The target is an archaeal ArnR1-like winged helix-turn-helix domain-containing protein.

Target sequence: MGMVWLRVVRRPRLLDPRHFLQYCFRTEEQVQQARKILKEIAASGEVPDSEWRRFLVSSPGLYTKVMRALREFGLVEKREGRFALSKEFSASLRRFADYWEAVYESVKRGEPVDF

Starting minibinder sequence: SEEEAEEEVARYLFRLLFHVQRPGDPRSQRVMGIYVREVLGEEAYEDFLEELREARGDLERLSQAFIRYFLKILMRAYRDPEAGARRLRAAARQ

Predicted structure:
Amino acid sequence: MGMVWLRVVRRPRLLDPRHFLQYCFRTEEQVQQARKILKEIAASGEVPDSEWRRFLVSSPGLYTKVMRALREFGLVEKREGRFALSKEFSASLRRFADYWEAVYESVKRGEPVDF
Amino acid sequence: SEEEAEEEVARYLFRLLFHVQRPGDPRSQRVMGIYVREVLGEEAYEDFLEELREARGDLERLSQAFIRYFLKILMRAYRDPEAGARRLRAAARQ
């Protein structure tokens, strides 16, 4: 009976957003660029706009395209000249999901719902 | 009102979600294209059509494209729900 076996089985699972990013981006190069941006922001908390070169993987064009998409998806925001992680994506999904929750609750309370 | 617009956005997105589940169906591809064009614009529409051609019927690639564009539409619509509702409504009438 080894403590090593129990330790391995009980290790916390590492969150792995790569599968999610593969839904956001067409190519592996874009996914890798997105990962670099997210890693740099997570490590620093925020990254000043002037330090954007920290994000580069291959070309400024790739960076620009991927950063634009990350901001459009609401995963990254730029606030007061600084890039930071954003909760806008999850907030929007909650607003979408909350609509059906409201329909469900209205039906359960006997309130009229016009299907 | 913004609340009414958000409800309308959600209704159209749920209807669009039906087509997201059928990415190999030509009718659903046409419907998705209409929504992409109306909500995201001509450049996004041209990109979407090219992705469909490049997928060559591969259901996994088609599904990934549909999910990506659905998420883009969702984010655009909730960022400005009144404009989002108007554009989704216009798409649905085609």

Every structure described here, and every gain, loss or lack of change, is a computational estimate rather than a measurement.

## Variant 1: position 14

With valine in place of the binder's Phe14, the modelled interface deteriorates. In the starting design, the first incumbent, this ring projects from helix 1 against the target's Phe96, Tyr99 and Trp100. The variant cannot be placed reliably, but valine is probably too short to span that aromatic cluster.

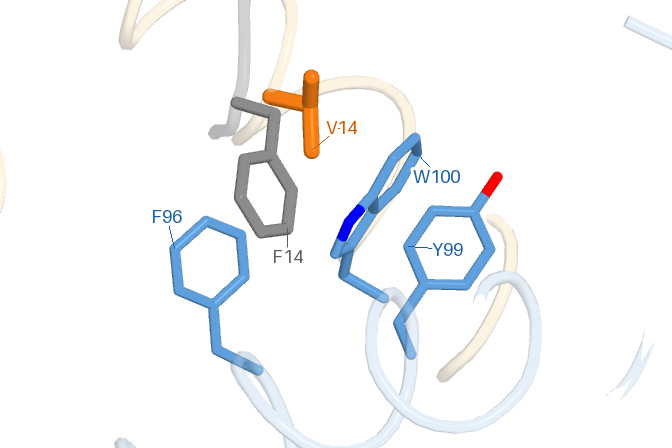
Valine in place of Phe14 beside target Phe96, Tyr99 and Trp100, with the old side chain gray, the new one orange and target residues blue. Each close-up shows one of several predicted models, with close polar atoms joined by dashes; the text counts only contacts that most of the models share.

## Variant 2: positions 14 and 72

Methionine in place of Phe14, together with aspartate in place of Lys72, is strongly disfavored by the calculation. No dependable binding geometry emerges. Methionine lacks a flat ring to offer the aromatic cluster, while aspartate puts a short, acidic group where lysine lies against target Phe73. Either could be responsible.

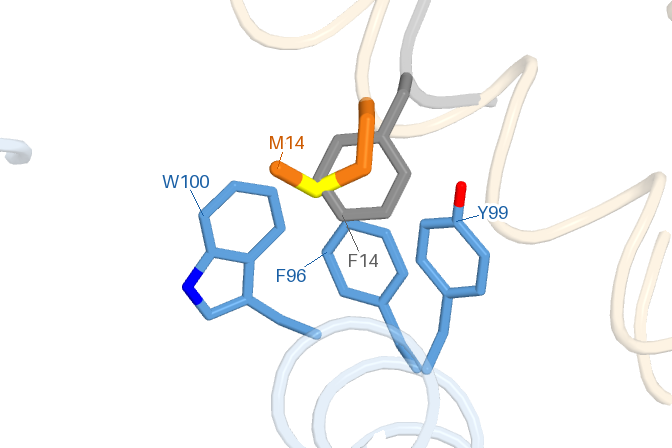
Methionine in place of Phe14, with target Phe96, Tyr99 and Trp100.

## Variant 3: position 7

Alanine in place of Glu7 leaves the modelled interface about as good as before. The helix 1 glutamate only grazes target Tyr99, whereas alanine rests against it. The added contact brings no evident benefit, and the incumbent keeps Glu7.

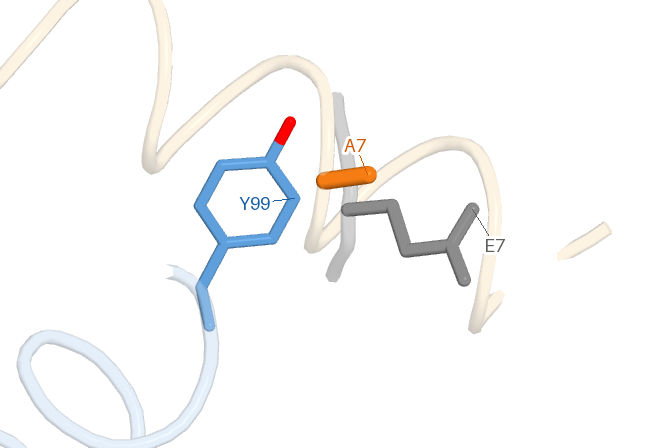
Alanine in place of Glu7, with target Tyr99.

## Variant 4: positions 68 and 78

Glutamate in place of Arg68 and tryptophan in place of Tyr78, both in helix 4, make the modelled interface deteriorate sharply. Arg68 lies along target Cys24 and Arg26, so reversing its charge might seem to relieve a repulsion. Tyr78 fits against target Ser92, Arg95 and Phe96, where a larger ring may be awkward. The variant's placement is uncertain, and the two effects cannot be separated.

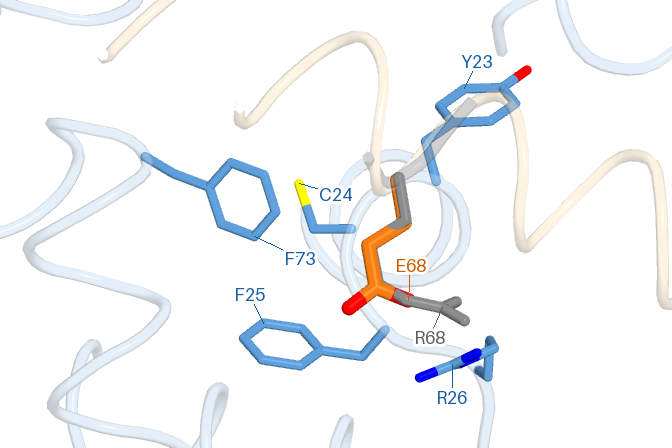
Glutamate in place of Arg68, with target Tyr23, Cys24, Phe25, Arg26 and Phe73.

## Variant 5: positions 64 and 79

The pairing of arginine in place of Gln64 with phenylalanine in place of Arg79 is disfavored by the calculation. Gln64 only brushes target Tyr23, but Arg79 hydrogen-bonds to the backbone of target Arg71 and Glu72 and forms a salt bridge with target Glu88. A phenyl ring can do neither, which is a plausible cost, although there is no trustworthy model of the new contacts.

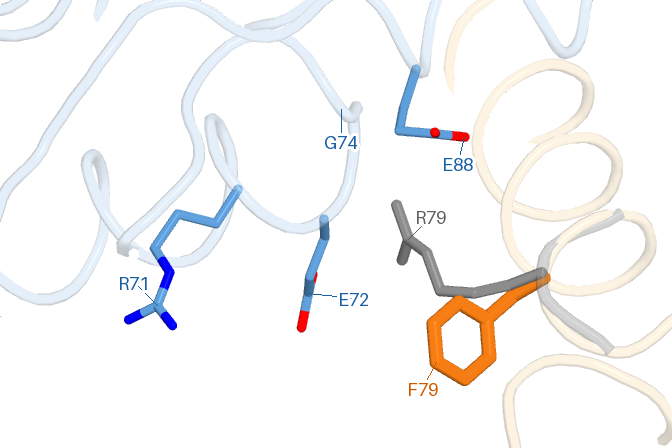
Phenylalanine in place of Arg79, with target Arg71, Glu72, Gly74 and Glu88.

## Variant 6: position 14

With tyrosine in place of Phe14, the modelled interface improves. The ring stays against target Phe96 and Tyr99, though Trp100 is no longer a contact in this model, and the residue gains a hydrogen bond to the backbone of Phe96. Tyrosine seems to suit the site by adding a polar anchor while retaining an aromatic face. This variant becomes the incumbent.

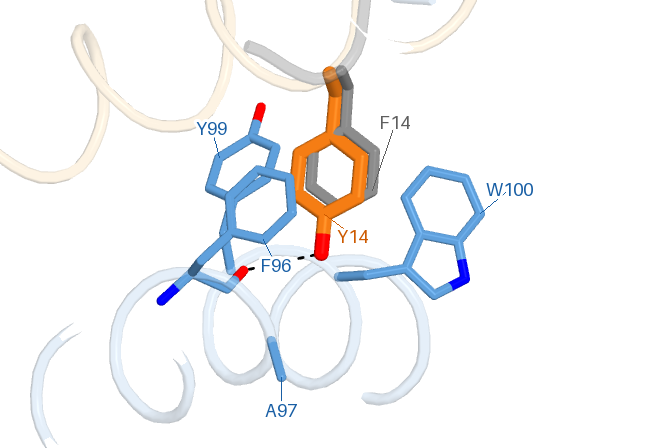
Tyrosine in place of Phe14, with target Phe96, Ala97, Tyr99 and Trp100.

## Variant 7: positions 6 and 74

Aspartate in place of Glu6, combined with tyrosine in place of Leu74, is heavily disfavored by the calculation. Glu6 forms a salt bridge with target Arg95, and Leu74 nestles against target Ser92, Leu93 and Phe96. The variant has no well-defined bound arrangement. A shorter acid may miss the arginine, and a hydroxyl may be hard to bury in that largely nonpolar patch.

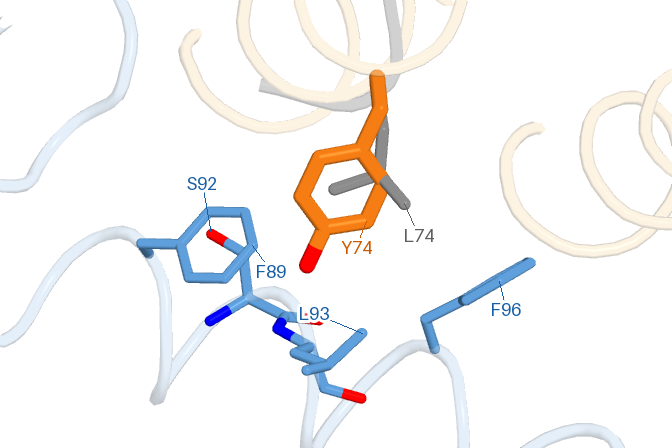
Tyrosine in place of Leu74, with target Phe89, Ser92, Leu93 and Phe96.

## Variant 8: positions 6 and 78

When aspartate in place of Glu6 is paired with threonine in place of Tyr78, the modelled interface deteriorates. Asp6 loses the salt bridge and finds no consistent partner. Thr78 keeps a backbone hydrogen bond with target Arg95 and adds a hydrogen bond to Ser92, but gives up the ring's packing against these residues and Phe96. The binder's Leu17 now reaches target Phe96, yet the gains apparently fall short of the losses.

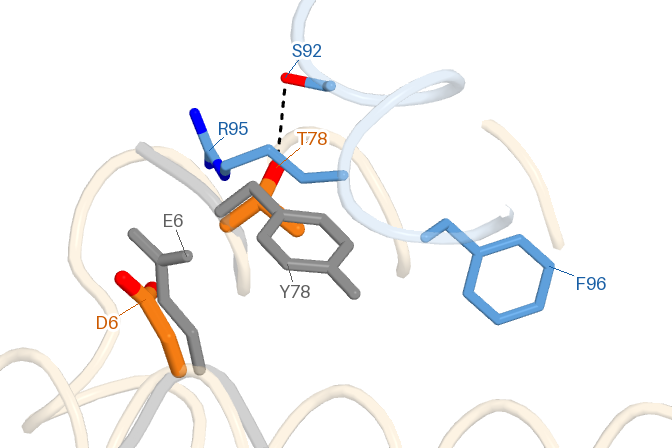
Threonine in place of Tyr78 and aspartate in place of Glu6, with target Ser92, Arg95 and Phe96.

## Variant 9: position 68

Asparagine in place of Arg68 is disfavored by the calculation. It removes the positive charge near target Arg26 and hydrogen-bonds to the backbone of target Tyr23 and Cys24. However, arginine's packing along Cys24 and Arg26 disappears, as does that of the binder's Glu51 against Arg26. The long side chain's fit to this surface may be worth more than the repulsion costs.

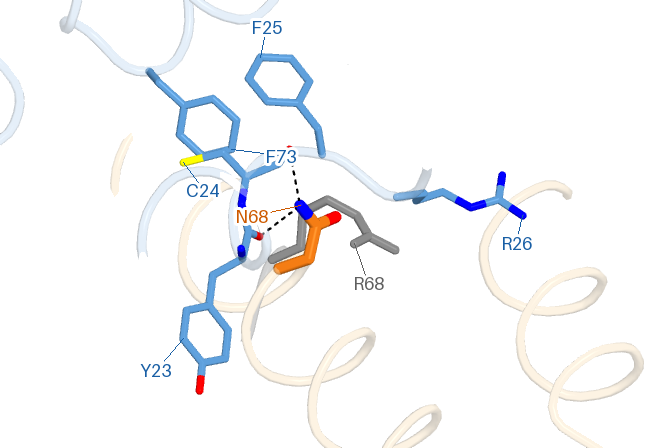
Asparagine in place of Arg68, with target Tyr23, Cys24, Phe25, Arg26 and Phe73.

## Variant 10: position 72

Phenylalanine in place of Lys72 is neither favored nor disfavored to any appreciable degree. The ring keeps lysine's contact with target Phe73 and also leans on target Glu72. The binder's Arg79 gains a salt bridge to that glutamate, while its Arg68 loses packing with target Arg26. These shifts may offset one another, and Lys72 stays.

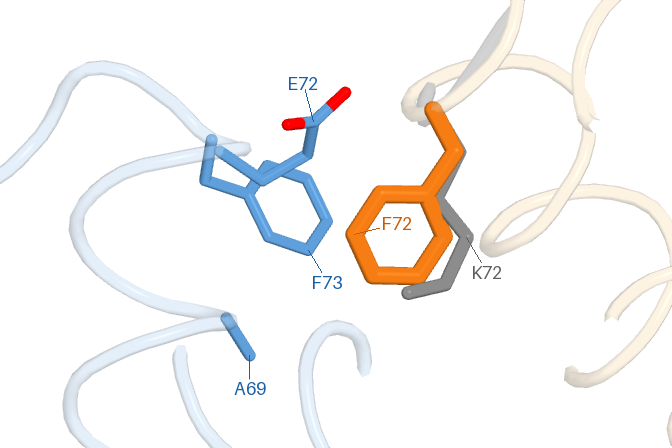
Phenylalanine in place of Lys72, with target Ala69, Glu72 and Phe73.

## Variant 11: positions 64 and 81

Leucine in place of Gln64 and glutamine in place of Pro81 are together favored by the calculation. Both original residues make only glancing contact. Leu64 now sets a nonpolar surface against the ring of target Tyr23, and Gln81, in helix 5, hydrogen-bonds to target Arg95. Elsewhere in the binder, Leu17 meets target Phe96 and Tyr78 loses its backbone hydrogen bond with Arg95. Neither substitution can be credited alone, and both enter the incumbent.

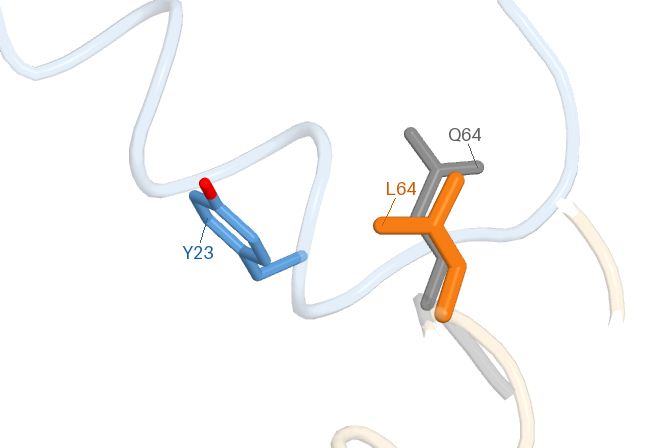
Leucine in place of Gln64, with target Tyr23.

## Variant 12: positions 75 and 78

With alanine in place of Met75 and glycine in place of Tyr78, the modelled interface deteriorates severely. Met75 reaches among target Phe73, Glu88, Phe89 and Ser92, and Tyr78 covers the adjoining surface through to Phe96. The variant cannot be positioned with confidence. Removing both side chains presumably leaves a large gap, and glycine may also loosen helix 4.

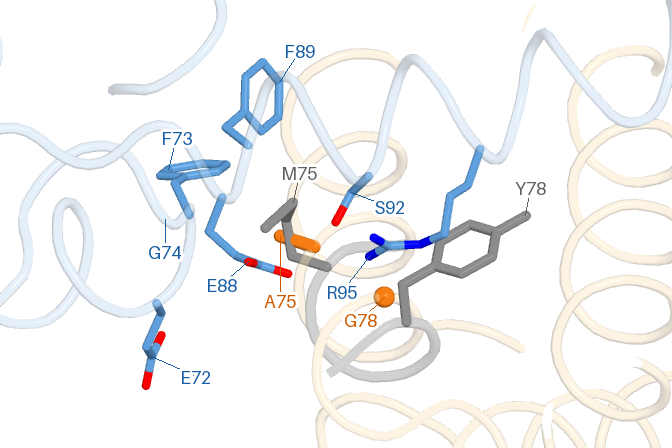
Alanine in place of Met75 and glycine in place of Tyr78, with target Glu72, Phe73, Gly74, Glu88, Phe89, Ser92 and Arg95.

## Variant 13: positions 10 and 74

Given serine in place of Ala10 and phenylalanine in place of Leu74, the modelled interface improves. Each keeps its predecessor's target partners: Tyr99 for Ser10, and Ser92, Leu93 and Phe96 for Phe74. The binder's Leu71 gains contact with target Phe20, while its Phe70 withdraws from Phe96. The ring at 74 may fill the patch more fully without tyrosine's hydroxyl, but the contacts do not settle the cause. Both substitutions are carried forward.

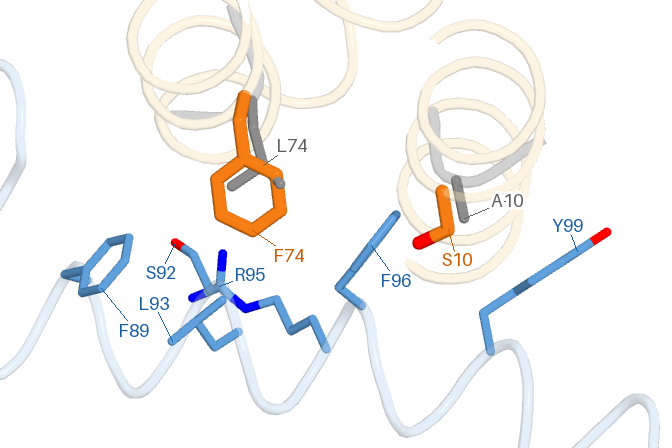
Phenylalanine in place of Leu74 and serine in place of Ala10, with target Phe89, Ser92, Leu93, Arg95, Phe96 and Tyr99.

## Variant 14: positions 13 and 68

Lysine in place of Leu13, along with tyrosine in place of Arg68, is strongly disfavored by the calculation. In the incumbent, Leu13 adjoins target Phe96, and Arg68 extends across target Cys24, Phe25 and Arg26. Lysine would bring a charge into a hydrophobic contact, and a rigid ring may follow the surface less well than arginine. Without a reliable complex, both explanations remain tentative.

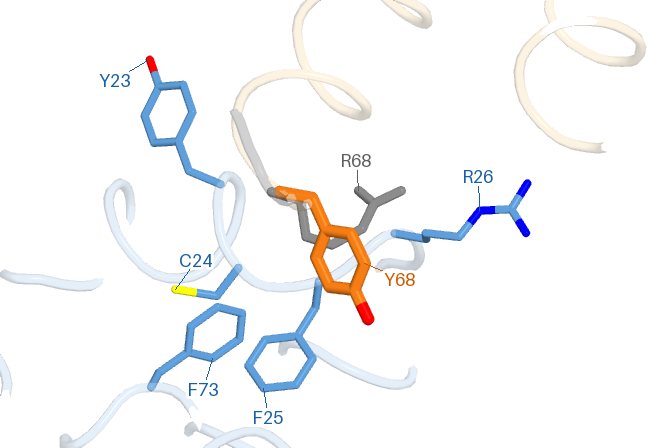
Tyrosine in place of Arg68, with target Tyr23, Cys24, Phe25, Arg26 and Phe73, the variant being laid onto the earlier design's pose.

## Variant 15: position 14

Valine in place of Tyr14 causes the modelled interface to deteriorate greatly. Valine still touches target Phe96 and Tyr99, but loses the hydrogen bond to the Phe96 backbone and the contact that tyrosine makes with Trp100 in the current incumbent. The binder's Leu71 also parts from target Phe20. As in variant 1, hydrophobicity seems insufficient without the reach of a ring.

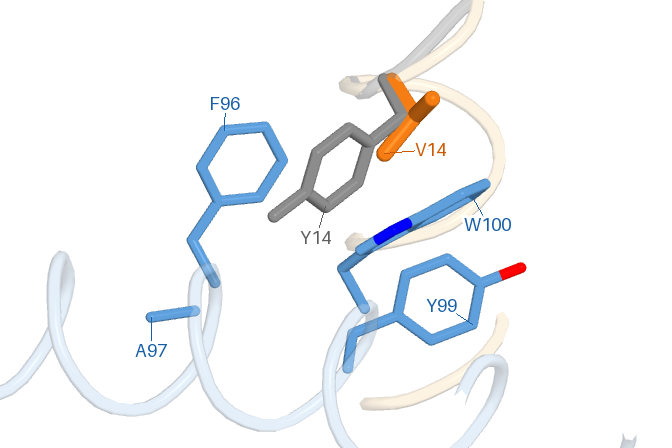
Valine in place of Tyr14, with target Phe96, Ala97, Tyr99 and Trp100.

## Variant 16: positions 68 and 74

Tyrosine in place of Arg68 with methionine in place of Phe74 is markedly disfavored by the calculation. Tyr68 keeps target Cys24 and gains Phe73, but abandons Phe25 and Arg26. Met74 retains target Leu93 and Phe96 while exchanging Ser92 for Phe89. The binder's Arg15 hydrogen-bonds to the backbone of target Phe115 and its Phe70 regains Phe96, but its Leu71 loses Phe20. Leaving the target's Phe25–Arg26 loop may be costly, though losing the ring at 74 could matter as much.

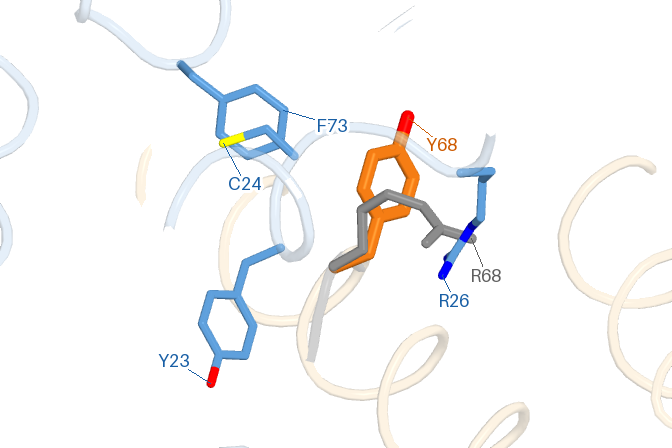
Tyrosine in place of Arg68, with target Tyr23, Cys24, Arg26 and Phe73, the old binder being laid onto the new pose.

## Variant 17: position 75

With phenylalanine in place of Met75, the modelled interface deteriorates steeply. No credible bound structure results. Methionine's slender, flexible chain fits among target Phe73, Glu88, Phe89 and Ser92, where a broad, rigid ring probably cannot. The incumbent stands.

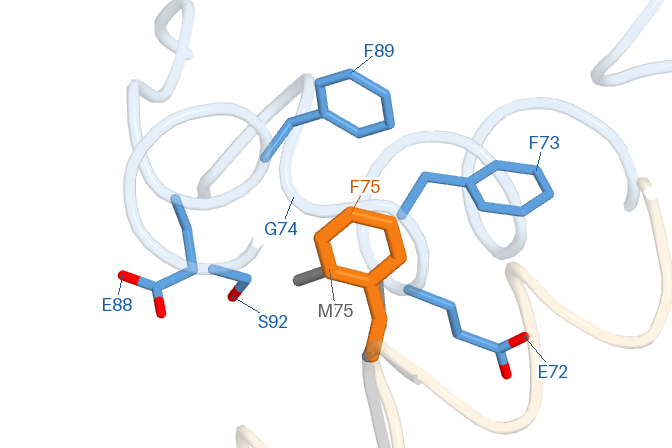
Phenylalanine in place of Met75, with target Glu72, Phe73, Gly74, Glu88, Phe89 and Ser92.

## The final design

The best design overall is variant 13, which carries Ser10, Tyr14, Leu64, Phe74 and Gln81. The calculation favors it greatly over the starting design and models its interface with confidence.

Final sequence: SEEEAEEEVSRYLYRLLFHVQRPGDPRSQRVMGIYVREVLGEEAYEDFLEELREARGDLERLSLAFIRYFLKIFMRAYRDQEAGARRLRAAARQ

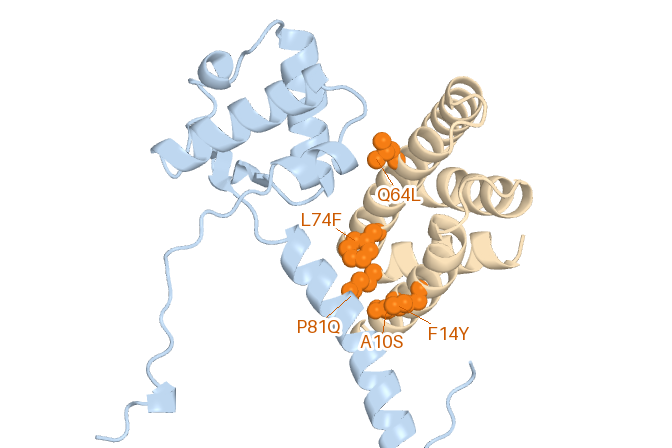
The whole final complex, with the target pale blue, the binder pale orange and the side chains that differ from the start as orange spheres.

## What the target asks of a binder

The predictions favor a largely hydrophobic face formed by binder helices 1 and 4. At position 14 they prefer tyrosine, which covers target Phe96, Tyr99 and Trp100 and hydrogen-bonds to the backbone. Binder Leu13, Leu17, Phe74 and Tyr78 also gather around Phe96, while Leu71 and the flexible Met75 meet target Phe73 and Phe89. Leu64 covers target Tyr23. The support for Leu64, Phe74, Ser10 and Gln81 comes only from paired substitutions, and the Gln81 hydrogen bond does not persist in the final model.

At the margins, the favored designs keep long, charged side chains. Binder Arg79 engages the backbone of target Arg71 and Glu72 and the charge of Glu88, and binder Glu51 and Glu54 pair with target Arg26. Arg68 is best retained despite the like charge nearby. Positions 7 and 72 appear more permissive, accepting alanine and phenylalanine respectively without gain.

The calculations argue against valine at 14, phenylalanine at 75 and asparagine at 68. Less directly, they discourage replacing Tyr78 or Arg79, shortening Glu6, or putting a charge at 13 or a hydroxyl at 74. New hydrogen bonds appear most useful when the existing packing is largely preserved.